Substitutions in an antibody Fv against TsaE

Target, tRNA threonylcarbamoyladenosine biosynthesis protein TsaE: MNKPLPESAPICVVHSRSEEETWRLGALLSKKLSDGITILLFGGLGVGKTAFVRGFCEALGFLRVRSPSFTLVNRYRAGEREIIHSDLYRLEEGDIDDLDLQGEETGKSVLFIEWAERTHFFSDRALIAVHIAAPDMLNHPERRTFEFYAKNPEGRKVLSPLKKIIEEEFPL

Starting Fv, numbered sequentially along its heavy (H:) and light (L:) chains: VH: QVQLQESGPGLVKPSQTLSLTCSFSGFSATDALFRVGWIRQPSGKGLEWLAHINYEDRKFYNPSLKSRLTISKDTSKNQVSLKITSVTAADTAVYFCAHINVWGWYFDYWGQGTLVTVSS VL: DIQMTQSTSSLSASVGDRVTITCRASQSIKKYLNWYQQKPGKAVKLLIYYANNLYSGVPSRFSGSGSGTDYTLTISSLQQEDFATYFCQQYTKGRFTFGQGTKLEIK

However plausible, all structures and binding effects here are computed, not measured.

1. The first mutant combines H:Y55→Q and H:W105→P. H:Y55 grazes W115 and E117 (target residues carry no prefix), while H:W105 in CDR-H3 lies against E93, R118, T119 and H120 and hydrogen-bonds to the T119 backbone. For binding, the pair is predicted to be harmful. Glutamine finds no lasting partner, proline keeps only H120, and the Fv shifts. Losing the indole is a likely cause, though the two effects cannot be separated. The starting design remains the current lead.

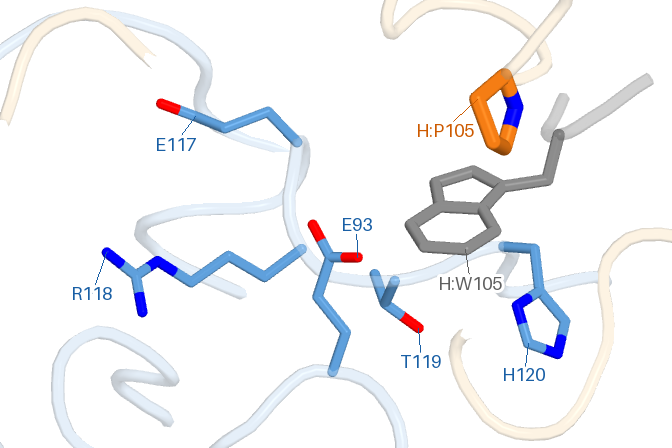
H:W105→P beside E93, R118, T119 and H120, with the old side chain gray, the new one orange and target residues blue. The close-ups each come from a single predicted structure, whose polar contacts are dashed; only those that persist from model to model count as bonds in the text.

2. H:D31→N alters a CDR-H1 residue with no stable target contact. Swap it in and the Fv is expected to bind much like the current lead, so it is not kept. Asparagine only brushes N2, K3 and P4, and removing the charge seems to achieve little.

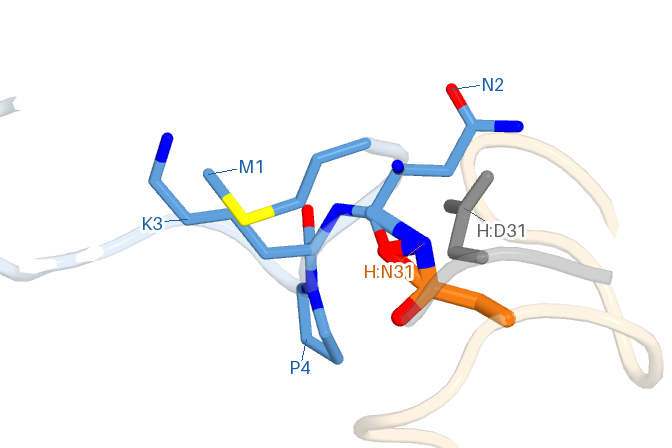
H:D31→N near M1, N2, K3 and P4.

3. H:R58→M and L:K30→M replace two cations. H:R58 in CDR-H2 forms a salt bridge with E92 and rests against the like-charged R118; L:K30 in CDR-L1 pairs with D100. This mutant shows far poorer predicted binding. It cannot be placed reliably on the target, so blaming the lost salt bridges is only an inference.

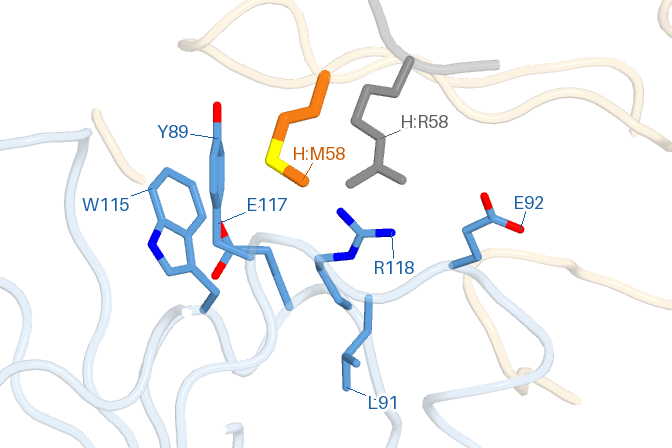
H:R58→M with E92, W115, E117 and R118.

4. Next come H:E56→N, at a CDR-H2 residue salt-bridged to R118, and L:S56→R, at a CDR-L2 residue with no settled contact. Together they are predicted to be very harmful. No convincing binding mode emerges; removing the counter-charge to R118 is the natural suspect, but the added arginine may contribute.

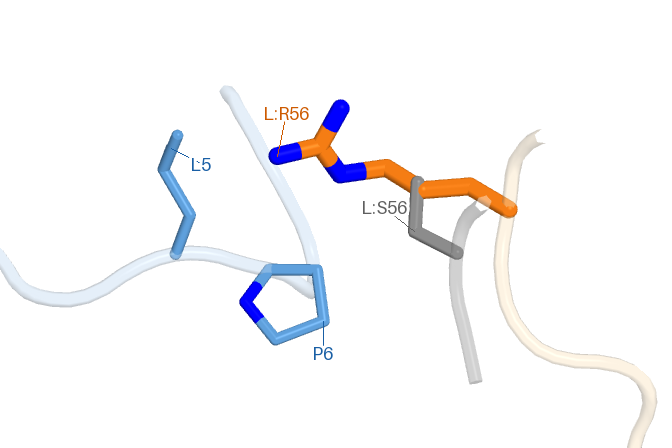
L:S56→R near L5 and P6.

5. H:D31→S returns to the unengaged CDR-H1 aspartate. With serine, the Fv ends up a stronger predicted binder and becomes the current lead. Serine merely grazes H131, but H:A32 now meets G43, H:L33 meets H131 and H:Y55 settles on E117, while L:Y32 loses its packing on Q102 and L:Y91 its backbone hydrogen bond to H120. Since asparagine made no difference, small size probably matters more than neutrality, letting the loop sit closer.

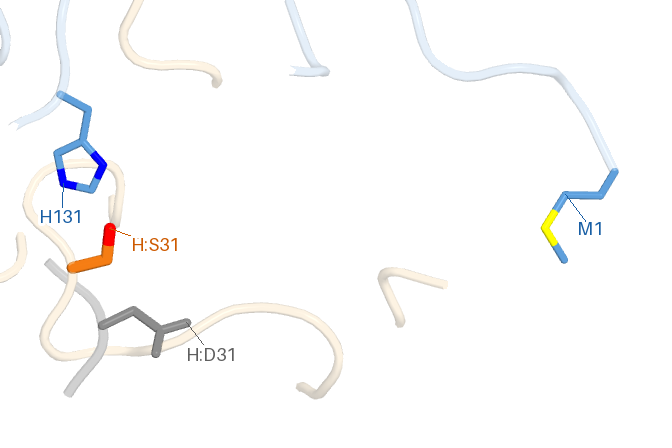
H:D31→S with M1 and H131.

6. H:R35→K comes with H:W105→F. H:R35 in CDR-H1 pairs with E93 and hydrogen-bonds to the E117 backbone; H:W105 touches E93, T119 and H120 and bonds to the T119 backbone. The mutant shows much poorer computed binding, with no trustworthy pose. Both substitutions look conservative, but lysine lacks arginine's spread of hydrogen-bond donors and phenylalanine lacks the indole NH, so both bonds to the target backbone may suffer.

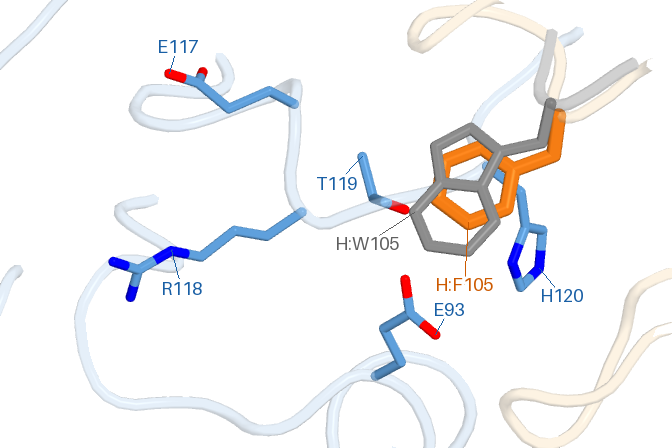
H:W105→F beside E93, T119 and H120.

7. L:Y55→L and L:Y91→L replace tyrosines that rest on target L5 (from CDR-L2) and H120 (from CDR-L3). The pair is predicted to benefit binding and joins the current lead. L:L55 now contacts E7, and L:L91 keeps H120. Elsewhere, L:Y32 gains a hydrogen bond to the F122 backbone, and H:W105 trades E93 for R118. Apparently neither site needs an aromatic ring, though either substitution could account for the gain.

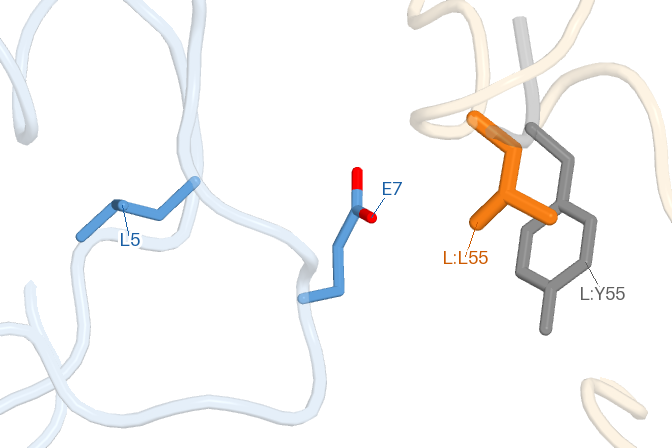
L:Y55→L with target residues L5 and E7.

8. H:E56→I and H:W105→F change the salt-bridge partner of R118 and the tryptophan that covers R118, T119 and H120. Swap both in and the Fv is predicted to be a far weaker binder. There is no dependable structure to inspect, but these side chains can supply neither the salt bridge nor the hydrogen bond to T119, which plausibly explains the loss.

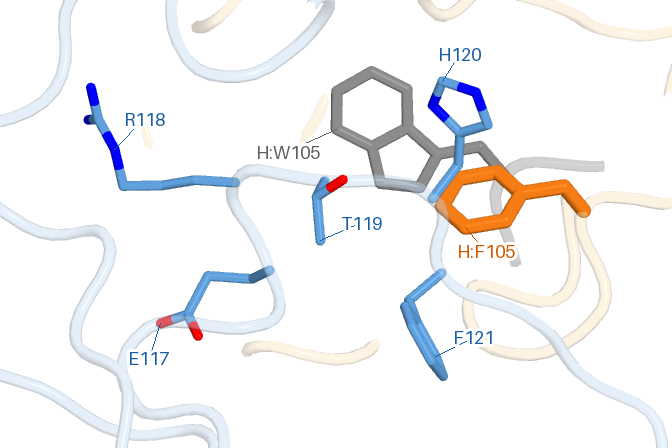
H:W105→F with R118, T119, H120 and F121.

9. H:E56→Y changes the partner of R118 on its own. The mutant shows far poorer modelled binding. Tyrosine lies against W115 and E117, but the salt bridge is gone and neighbouring H:Y55 loses its hold on E117. With asparagine and isoleucine also appearing in much weaker predicted binders, this position seems to need its negative charge.

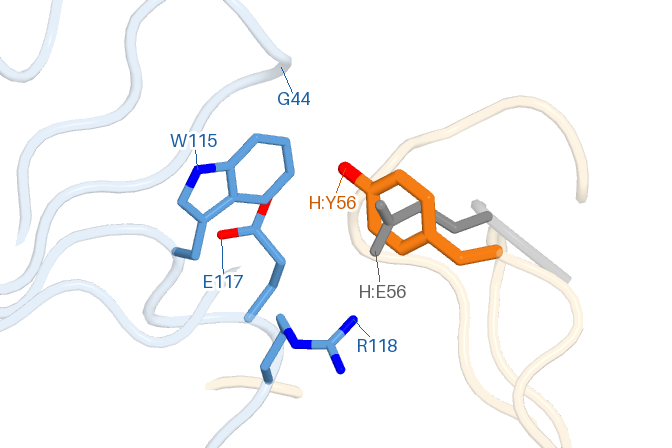
H:E56→Y among W115, E117 and R118.

10. H:W103→L is paired with L:N53→L. The CDR-H3 tryptophan covers F42, A129, Y149 and K151, while the CDR-L2 asparagine only skims F122, N152 and P153. The predicted effect on binding is beneficial, and both enter the current lead. H:L103 keeps F42, Y149 and K151 and makes a backbone hydrogen bond to K151; L:L53 nestles against F122 and P153. Better nonpolar fit at either site may outweigh the loss of H:W105 packing on R118 and of the L:Y50 bond to the F122 backbone.

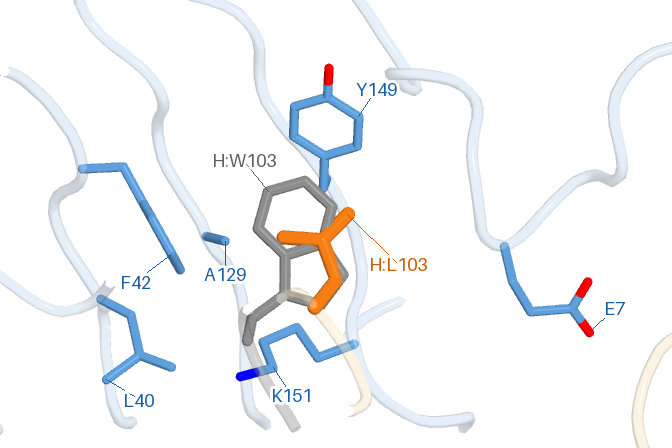
H:W103→L with F42, A129, Y149 and K151.

11. H:L103→Y puts a ring back at the position touching F42, Y149 and K151. With it, the Fv ends up a weaker predicted binder. Tyrosine reaches A129 and hydrogen-bonds to H131, but gives up Y149 and the backbone bond to K151. The Fv moves, pulling H:A32 off G43 and H:L33 off F42 and Y149. The larger tryptophan was accommodated earlier, so ring shape or the hydroxyl may matter more than bulk.

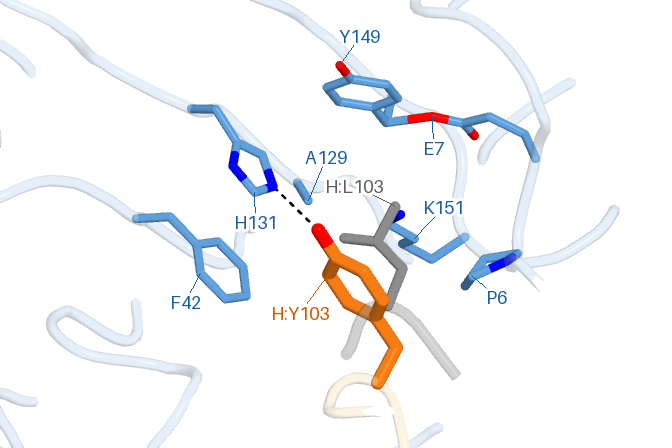
H:L103→Y with F42, A129, H131, Y149 and K151.

12. H:L103→E alters the same leucine, alongside L:Y50→F at a CDR-L2 residue lying on F122 and S123. This mutant shows much poorer predicted binding. In a displaced pose, glutamate retains only K151, phenylalanine scarcely reaches S123 and D124, and L:L53 leaves F122. A carboxylate probably suits the aromatic F42 and Y149 surface badly, although the missing L:Y50 hydroxyl could also count.

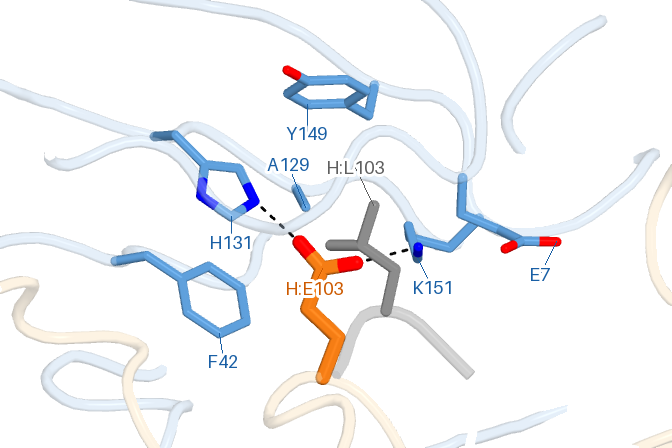
H:L103→E near F42, Y149 and K151.

13. H:A32→S and L:Y32→K fall in the first CDR of each chain. The alanine touches F42 and G43; the tyrosine spans H120, F121 and F122 and hydrogen-bonds to Q102 and the F122 backbone. The combination is computed to harm binding. Serine adds hydrogen bonds to H131 and the G43 backbone, whereas lysine manages only a bond to the H120 backbone. The lost aromatic packing likely outweighs these polar gains.

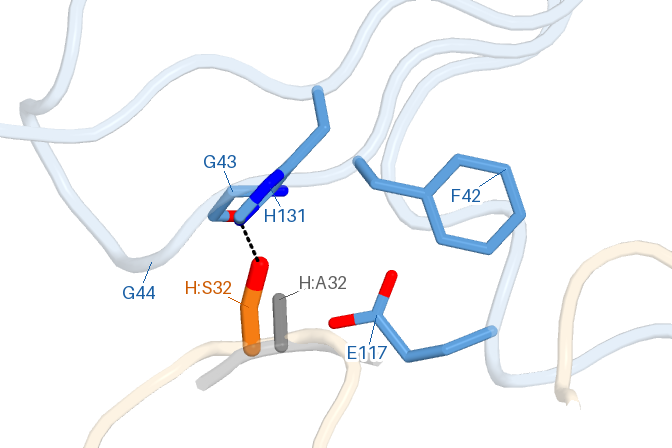
H:A32→S beside F42, G43 and H131.

14. H:L33→I and H:F60→L change a CDR-H1 leucine seated on F42, H131 and Y149 and a CDR-H2 phenylalanine against E93. Make both and the Fv is expected to bind far more weakly. H:L60 still touches E93, but the pose changes, H:I33 ends up at K3, and H:L103 loses Y149 and its bond to K151. Isoleucine's β-branch may fit the leucine's site poorly, though it is not tested alone.

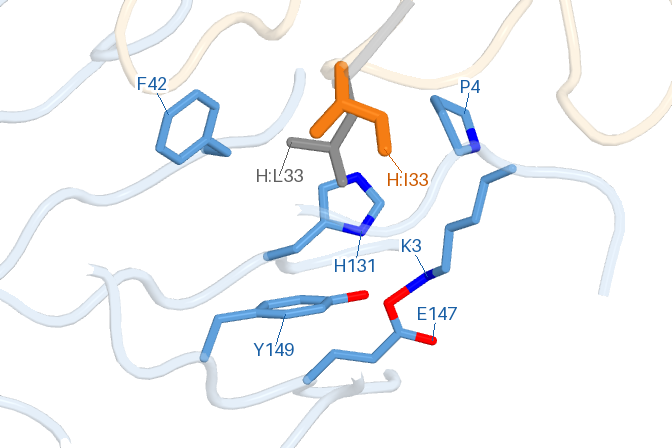
H:L33→I with K3, F42, H131 and Y149.

15. H:R35→K and H:W105→F recur, now in a lead where arginine bonds to the E117 backbone and tryptophan bonds to the T119 backbone while covering T119 and H120. The mutant shows poorer predicted binding, a smaller drop than in mutant 6. Lysine hardly reaches E93 or E117, and phenylalanine keeps the packing without the hydrogen bond, supporting the idea that at least one of these bonds matters.

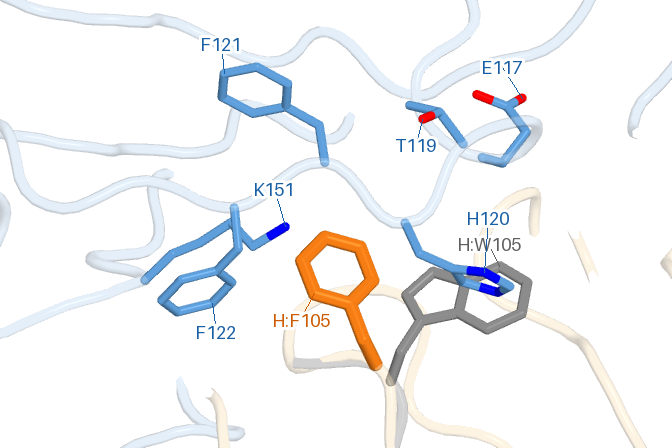
H:W105→F near E117, T119 and H120.

The best design overall is mutant 10, carrying H:D31→S, H:W103→L, L:N53→L, L:Y55→L and L:Y91→L. Its interface is modelled with confidence, and it is predicted to bind far better than the start.

Final Fv: VH: QVQLQESGPGLVKPSQTLSLTCSFSGFSATSALFRVGWIRQPSGKGLEWLAHINYEDRKFYNPSLKSRLTISKDTSKNQVSLKITSVTAADTAVYFCAHINVLGWYFDYWGQGTLVTVSS VL: DIQMTQSTSSLSASVGDRVTITCRASQSIKKYLNWYQQKPGKAVKLLIYYANLLLSGVPSRFSGSGSGTDYTLTISSLQQEDFATYFCQQLTKGRFTFGQGTKLEIK

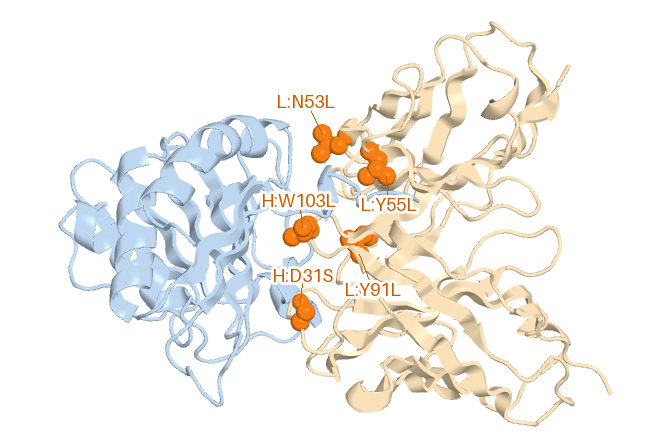
The final complex, with the target pale blue, the binder pale orange and side chains that differ from the start as orange spheres.

Against TsaE, the predictions favor nonpolar packing on two patches. H:L33 and H:L103 cover the strand surface around F42 and Y149, apparently helped by a small residue at H:31. Around H120 to F122, the aromatic L:Y32, L:Y49 and L:Y50 are joined by leucines at L:53 and L:91, while L:L55 reaches the target's N-terminal segment.

Along E117 to T119, they favor specific polar groups: an acid at H:56 for R118, which has the clearest support, and arginine at H:35 and tryptophan at H:105 to bond with the target backbone. They argue against tyrosine at H:56 or H:103. On the less direct evidence of paired substitutions, they also disfavor charge at H:103 or L:32, β-branching at H:33, proline or phenylalanine at H:105, and removing both cations at H:58 and L:30.